A binder at this site on the PqiC family protein from Vibrio taketomensis has to cover a chemically mixed surface. Tyrosine rings and aliphatic side chains lie among glycine-containing loops, whose backbone groups need hydrogen-bond partners if they are shielded from water, and several acidic side chains add charge. The starting design is a 70-residue minibinder that meets this surface with its second and third helices. All structures here are models, and every effect on binding is a prediction drawn from them rather than a measurement.

Target sequence: MRYILMVCCLALVACSSQPTSNNQQYLLPDSEQAIVASSKAPLLVIDVELAQYLDVDGIVYRVSDSEVIEAKQNQWAMDLRRQLQNQIVAQLKAKQTQYWPVQLNNALKTQDSDSLVVNIERFNGSYTGDAQVSGEWMLISPEGKIHQVQTFNYAVPLDNEGYAALVKAMSEGLQMVTDEISASF

Starting binder sequence: SEVERILRETEERLNELVDGYPETGDAAGVTRAMNSTVSSATKAVADSEEGLMSLMGLQKKAKERLKALQ

Predicted structure:
């Protein structure tokens, strides 16, 4: 009786000591800008590549020049690579008329279309007090000739505290990237 | 808590660094010291996701104060 009660109490304490997961999930906010691109314009195939450390479920935070951590309680609601592809397509549709941007898919492997490859090297909060959005983009012909290569490196201050403000700041950095890309067309 | 202590100490240190800027006029040196301070604190509270955001906020405010002195 007493030993059974002690074992039950220890089991209850062990169960009650487990932290409840308090997960928050985030999407990059959609652009509200009107589409100006024409669906009759030449296609532009959008292909986003993430640095391997960014290809994770949690929002990434840089703790030093060489160290990062992944948030466990603040996660992307949808795969970050896919979110970035969707956002770049939507933002370029609102910012330029030279191309009709489309997401990379198997049907496009046989198309004679230019490609935009966007390599994301940083997309994180930082101990430096800002959101970092950096990488490079390439405009490539169907034959594999590189028309343009540009690097980008944006540090965006948060307008508030917390992960929601961090996501907003990273989204603002992405808008700066698509502003630069669209201006180069 | 340990996170709260680290946040208070970090804020105090950042204020000391920014307050010292007029003596040297070396904004880059102050910024490097601020970055080192926050990086060490960030590593110490890496298990607290709220603590990380609070440190980021402290660094942002200290940078704004430093800019205002320039």
């Amino acid at each position: 009786m007493r030993y059974i009660l002690m074992v039950c109490c220890l089991a209850l304490v062990a169960c009650s000591s487990q932290p409840t997961s308090n997960n928050q999930q985030y999407l990059l906010p959609d652009s509200e800008q009107a589409i100006v691109a024409s669906s009759k314009a030449p296609l532009l195939v959008i292909d986003v590549e993430l640095a391997q450390y960014l290809d994770v479920d949690g929002i990434v935070y840089r703790v030093s020049d060489s160290e990062v951590i992944e948030a466990k309680q603040n996660q992307w609601a949808m795969d970050l690579r896919r979110q970035l592809q969707n956002q770049i397509v939507a933002q370029l549709k609102a910012k330029q008329t030279q191309y009709w941007p489309v997401q990379l898919n198997n049907a496009l492997k046989t198309q004679d279309s230019d490609s935009l490859v966007v390599n994301i090297e940083r997309f994180n909060g930082s101990y430096t007090g800002d959101a970092q959005v950096s990488g490079e983009w390439m405009l490539i012909s169907p034959e594999g000739k590189i028309h343009q290569v540009q690097t980008f490196n944006y540090a965006v201050p948060l307008d508030n505290e917390g992960y929601a403000a961090l996501v907003k700041a990273m989204s603002e950095g992405l808008q700066m990237v698509t502003d630069e890309i669209s201006a180069s067309f | 808590s340990e996170v709260e202590r680290i946040l208070r100490e970090t804020e105090e240190r950042l204020n000391e660094l920014v307050d010292g800027y007029p003596e040297t006029g070396d904004a880059a040196g102050v910024t490097r010291a601020m970055n080192s301070t926050v990086s060490s604190a960030t590593k110490a509270v890496a298990d607290s996701e709220e603590g990380l955001m609070s440190l980021m906020g402290l660094q942002k405010k200290a940078k704004e104060r430093l800019k205002a002195l320039q």

Each step is compared with the baseline, the best design up to that point. Substitutions are always in the binder.

Step 1 combines K43N and M53Q. In helix 2, K43 forms a salt bridge with target E67, while in helix 3, M53 rests against target Y61, G162, Y163 and L166. Introduced together, the substitutions have little predicted effect on binding, and the baseline stands. N43 only grazes target V63 and E67. Q53 gives up Y61 and L166 but hydrogen bonds to the Y163 backbone, which may offset some of the lost contact.

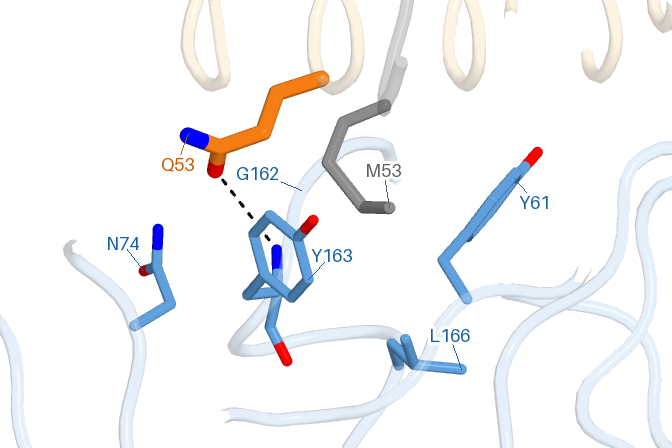
M53Q beside target Y61, G162, Y163 and L166, with the old side chain in gray, the new one in orange and target residues in blue. Only one of the repeated predictions is pictured each time, with dashes for its possible hydrogen bonds; the description keeps to bonds found in a majority of the models.

Step 2 makes M53W alone, replacing the methionine that touches target Y61, G162, Y163 and L166. The swap is expected to leave an about equally good binder and is not retained. W53 keeps all four partners and adds target E161, while binder E49 loses its contacts with target A71 and K72. The indole appears to fit, with gains and losses roughly in balance.

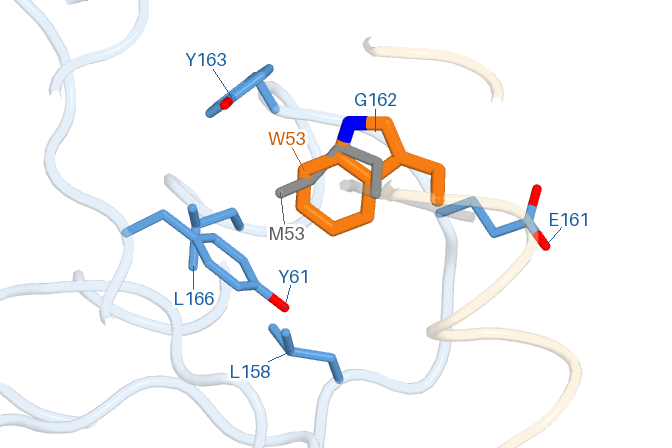
M53W with target Y61, E161, G162, Y163 and L166.

Step 3 examines N35D in helix 2, where the asparagine lies against target Y127. The prediction is enhanced binding, and D35 enters the baseline. Aspartate occupies the same contact, exchanging an amide for a carboxylate of similar size, and binder K63 loses its salt bridge with target D130. These contacts do not explain the gain.

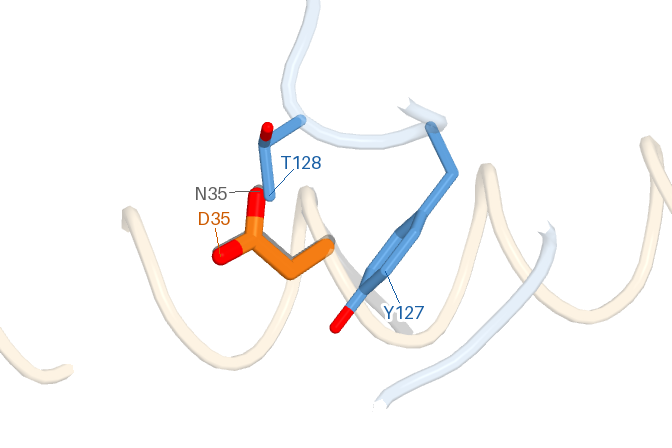
N35D with target Y127 and T128.

Step 4 shortens the same side chain, still against target Y127, with D35S. Predicted binding deteriorates sharply, so aspartate stays. S35 also touches Y127; binder K63 recovers its salt bridge with target D130, and binder Q59 leaves target G129. Since both neutral residues fare worse than aspartate, its charge may matter, although no charged partner is evident.

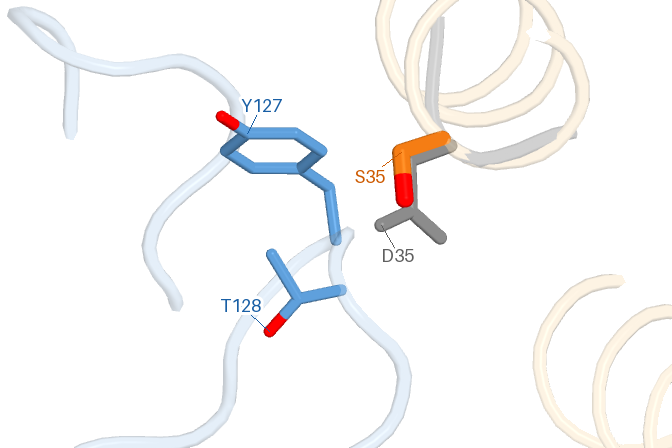
D35S near target Y127 and T128, with the old binder superposed on the new pose.

Step 5 introduces G57F in helix 3, at a glycine that scarcely reaches target E161. The substitution is predicted to strengthen binding and is carried forward. F57 lies against target N160 and E161. Nearby, binder M56 gains target L166, and binder K60 gains target G129 and P157. The ring probably covers loop surface that glycine leaves open, and replacing a flexible glycine may also steady the helix.

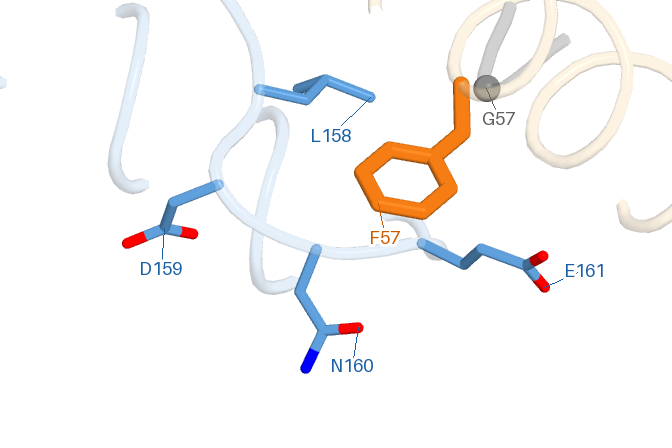
G57F beside the target loop from L158 to E161.

Step 6 pairs F57N with Q59H. F57 contacts target N160 and E161, while Q59, also in helix 3, touches target T128 and G129 and now hydrogen bonds to the Y127 backbone. In this binder, the pair impairs predicted binding and is dropped. H59 preserves the glutamine's interactions, but N57 reaches only E161, and the M56 contact with target L166 and K60 contact with target G129 disappear. Reduced packing around position 57 is a plausible cause, though neither substitution is isolated.

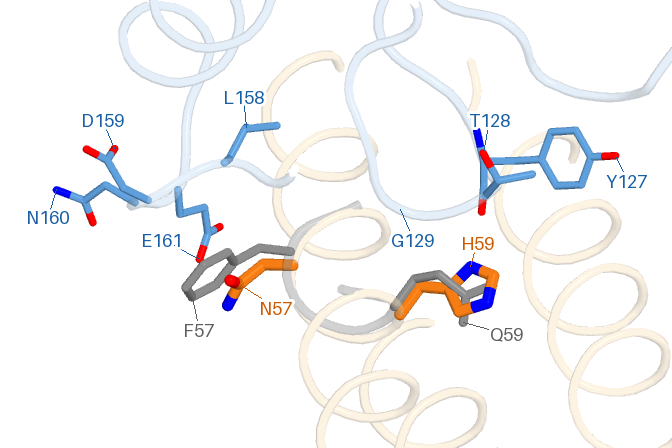
F57N and Q59H with target Y127 to G129 and L158 to E161.

Step 7 makes Q59W, replacing the glutamine that bonds to the target Y127 backbone and lies on T128 and G129. The exchange is expected to give a much weaker binder, and Q59 remains. W59 engages only T128, through packing and a backbone hydrogen bond. In helix 2, binder D35 and S39 both lose target Y127, and S39 loses its bond to the target V63 backbone. The bulky indole seems to disturb the seating of the neighboring helix.

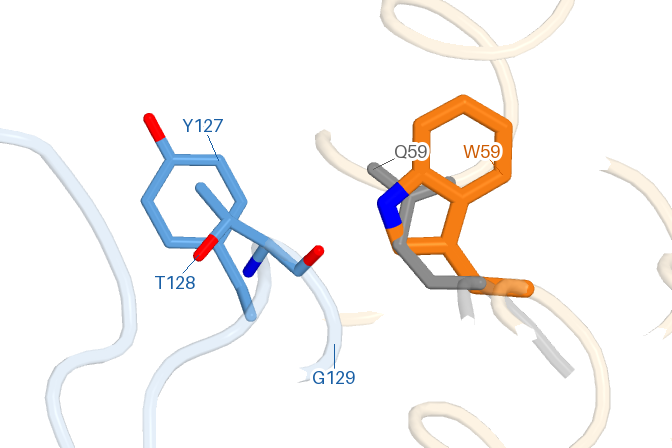
Q59W with target Y127, T128 and G129.

Step 8 tests M56L in helix 3, where methionine reaches target Y61, G125, G129, D130, L158 and L166. The predicted result is essentially no change in binding, so the baseline keeps M56. L56 retains Y61, G125, G129 and L158 but falls short of D130 and L166. A shorter, branched hydrophobe apparently supplies enough of the nonpolar packing.

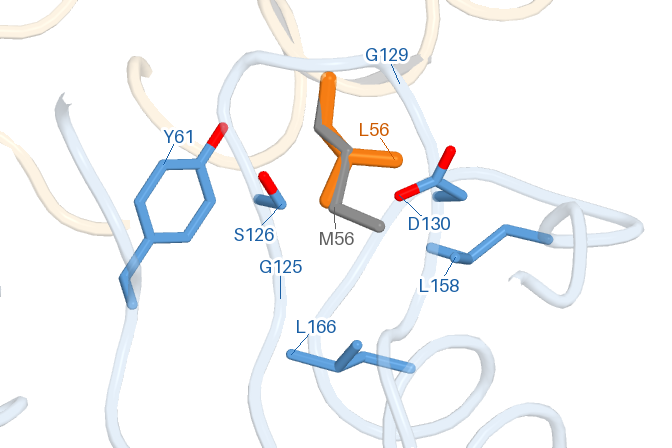
M56L among target Y61, G125, G129, D130, L158 and L166.

Step 9 combines E49P and K60V, both in helix 3. E49 contacts target A71, K72, Q73 and Y163 and hydrogen bonds to the backbone of K72, Q73 and N74 and to the N74 side chain. K60 lies on target G129 and P157 and bonds to the L158 backbone. Modeled binding declines relative to the baseline, which is kept. P49 touches only Y163 and V60 only G129. Neither side chain can form hydrogen bonds, a likely reason for the decline, but their separate effects are unknown.

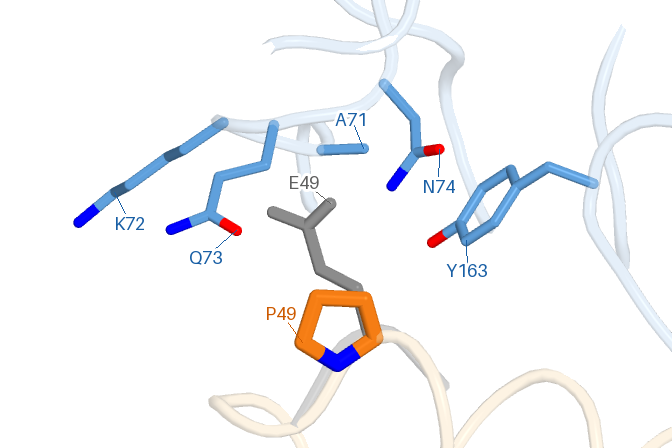
E49P with target A71, K72, Q73, N74 and Y163.

Step 10 returns to M53W, now alongside D35 and F57, with M53 still resting on target Y61, G162, Y163 and L166. Here the substitution is predicted to weaken binding greatly, and it is discarded. W53 abandons Y61, Y163 and L166 and lies instead on L158, N160, E161, G162 and A165. Binder F57, about one helical turn away, also uses N160 and E161, so the two rings may compete for space. A substitution tolerated in one background need not be tolerated in another.

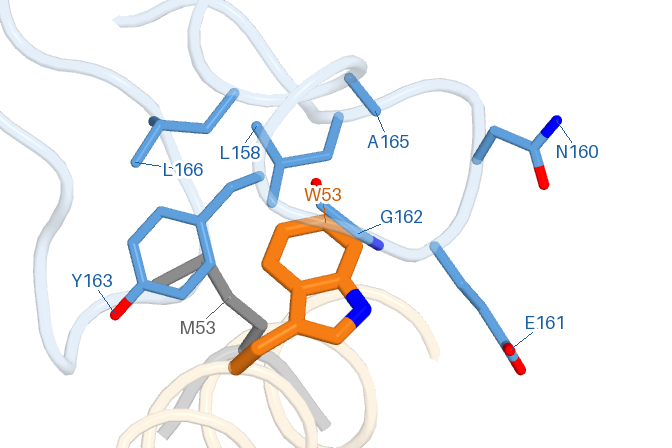
M53W with target L158, N160, E161, G162, Y163, A165 and L166.

Step 11 joins E49T to F57L, replacing the glutamate bonded to target K72, Q73 and N74 and the ring against target N160 and E161. Together they severely impair predicted binding, and neither is kept. The binder adopts a different pose, in which T49 touches target Y61, G162 and Y163 and bonds to the G162 backbone, while L57 has no consistent partner. Losing two attachment points at once probably allows the shift.

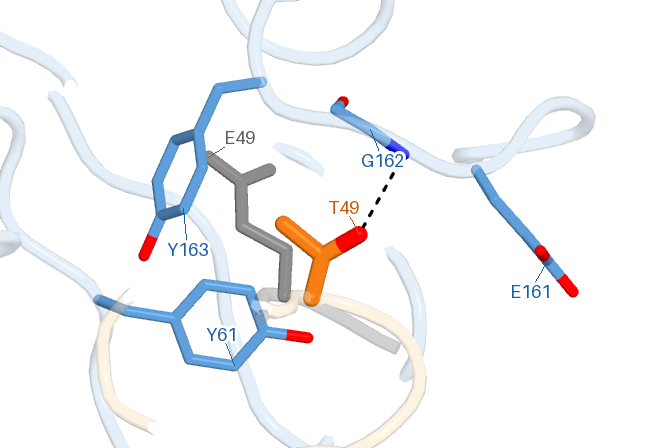
E49T near target Y61, E161, G162 and Y163, with the old binder superposed on the new pose.

Step 12 makes F57A and Q59R, altering the residue on target N160 and E161 and the one on the target loop from Y127 to G129. The resulting binder is expected to be far weaker, leaving the baseline in place. A57 touches only E161, and the M56 and K60 contacts that arrived with F57 vanish. R59 stays on T128 and G129 but lacks the bond to Y127. Thinner packing, a poor fit for arginine, or both could be responsible.

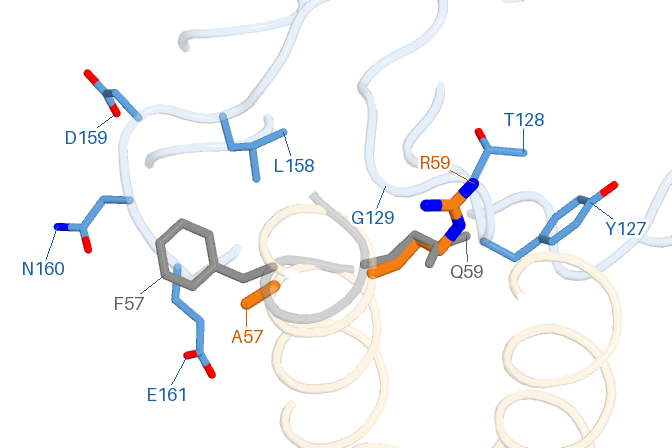
F57A and Q59R with target Y127 to G129 and L158 to E161.

Step 13 examines Q59Y, again replacing the glutamine that touches target T128 and G129 and bonds to the Y127 backbone. The prediction is reduced binding, and tyrosine is not adopted. Y59 lies against all three residues without the hydrogen bond, and binder K60 loses target G129. Taken with Q59W, this suggests that a large, rigid ring fits poorly against this loop.

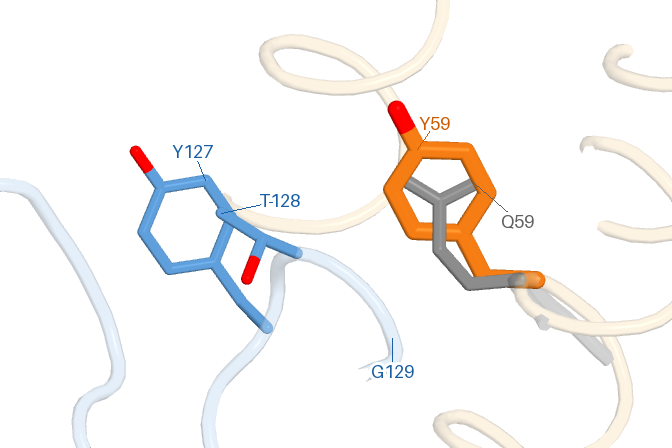
Q59Y with target Y127, T128 and G129.

Step 14 makes M56Q at the methionine enclosed by target Y61, G125, G129, D130, L158 and L166. Computed binding falls steeply, so M56 is retained. Q56 keeps Y61, G129 and L158 and bonds to the D130 backbone, while binder Q59 loses its bond to target Y127. Because leucine is tolerated here, the likely problem is burying a polar amide, a cost that the new hydrogen bond does not seem to repay.

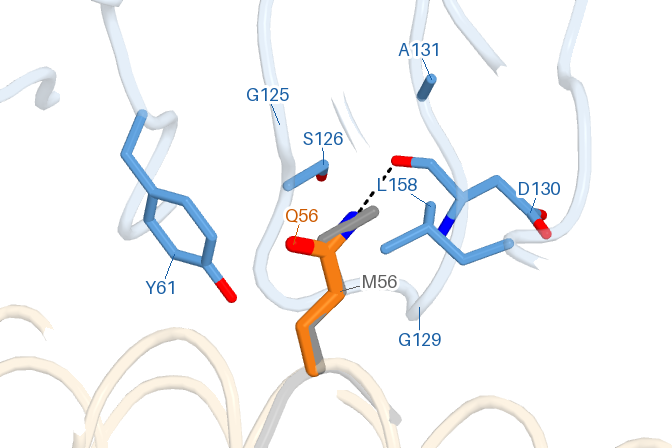
M56Q among target Y61, G125, G129, D130 and L158.

Step 15 combines T42S and E49D. In helix 2, T42 rests on target Y61 and V63, while E49 holds its hydrogen bonds to target K72, Q73 and N74. The pair is predicted to strengthen binding and becomes the baseline. S42 keeps both partners and adds a hydrogen bond to Y61. D49 preserves the glutamate's hydrogen bonds with a shorter side chain, and binder F57 gains target L158. The smaller residues may permit a closer fit, but the gain cannot be assigned to either alone.

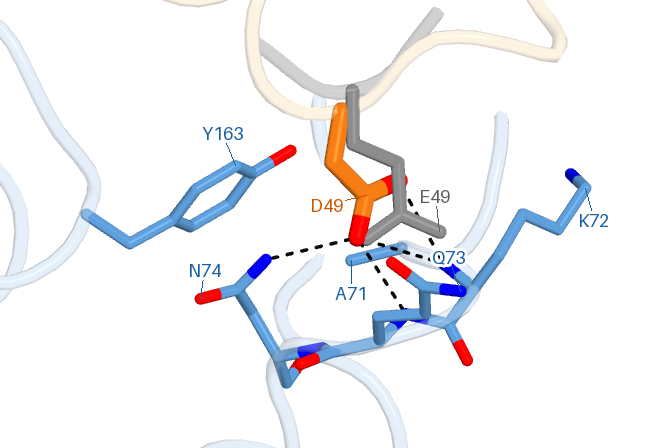
E49D with target A71, K72, Q73, N74 and Y163.

Step 16 tests Q59M at the glutamine that lies on target T128 and G129 and bonds to the Y127 backbone. In this binder, it has little effect on predicted binding, and Q59 stays. M59 keeps T128 and G129 without the hydrogen bond, and binder S42 no longer packs against target Y61. The bond to Y127 thus appears dispensable when the side chain remains slender, flexible and uncharged.

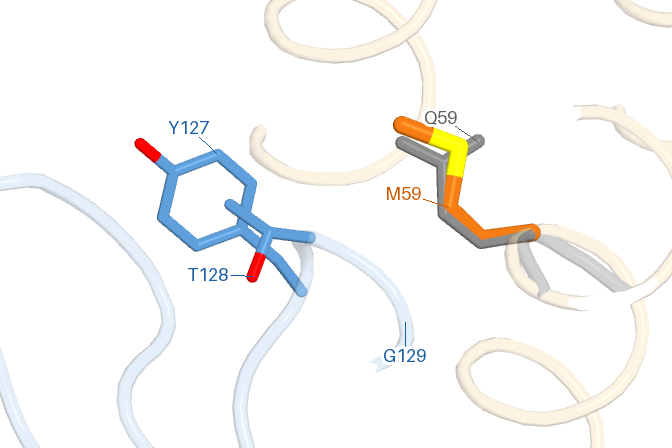
Q59M with target Y127, T128 and G129.

The best design overall is that of step 15, which carries N35D, T42S, E49D and G57F. It is predicted to bind far better than the starting design, and its interface is modeled with confidence.

Final binder sequence: SEVERILRETEERLNELVDGYPETGDAAGVTRAMDSTVSSASKAVADSDEGLMSLMFLQKKAKERLKALQ

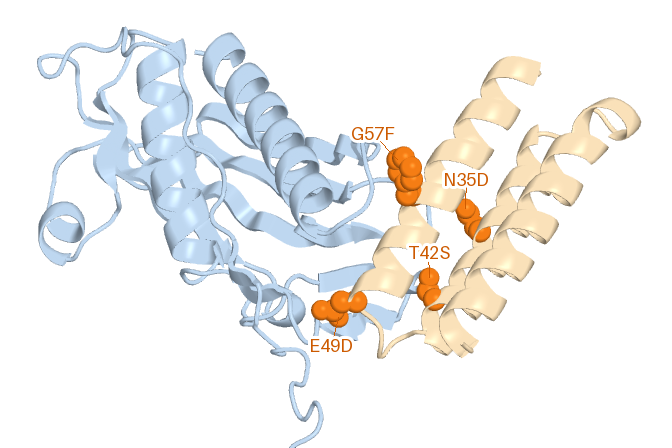
The whole final complex, with the target in pale blue, the binder in pale orange and the side chains that differ from the start as orange spheres.

For this target, the predictions favor a nonpolar center in helix 3, with binder L52, M53 and M56 around target Y61. Position 56 needs a hydrophobe, either methionine or leucine, and a polar amide should be avoided there. Phenylalanine is favored at 57, against the target loop from L158 to E161, and every paired change that removes it fares worse. With F57 present, position 53 is better left as methionine than enlarged to tryptophan. Position 59 suits glutamine or methionine rather than tyrosine or tryptophan.

Around this center, the predictions favor a carboxylate at 49 to hydrogen bond with target K72, Q73 and N74, best as aspartate accompanied by S42 against target Y61. Aspartate is also preferred to asparagine or serine at 35, beside target Y127. Binder V38 and S39 complete the contact with Y127, and S39, K60 and K63 bond to the target backbone, although none of these is varied alone. Salt bridges are a poor guide here: the one between binder K63 and target D130 reappears in several designs predicted to be weaker and is absent from the best.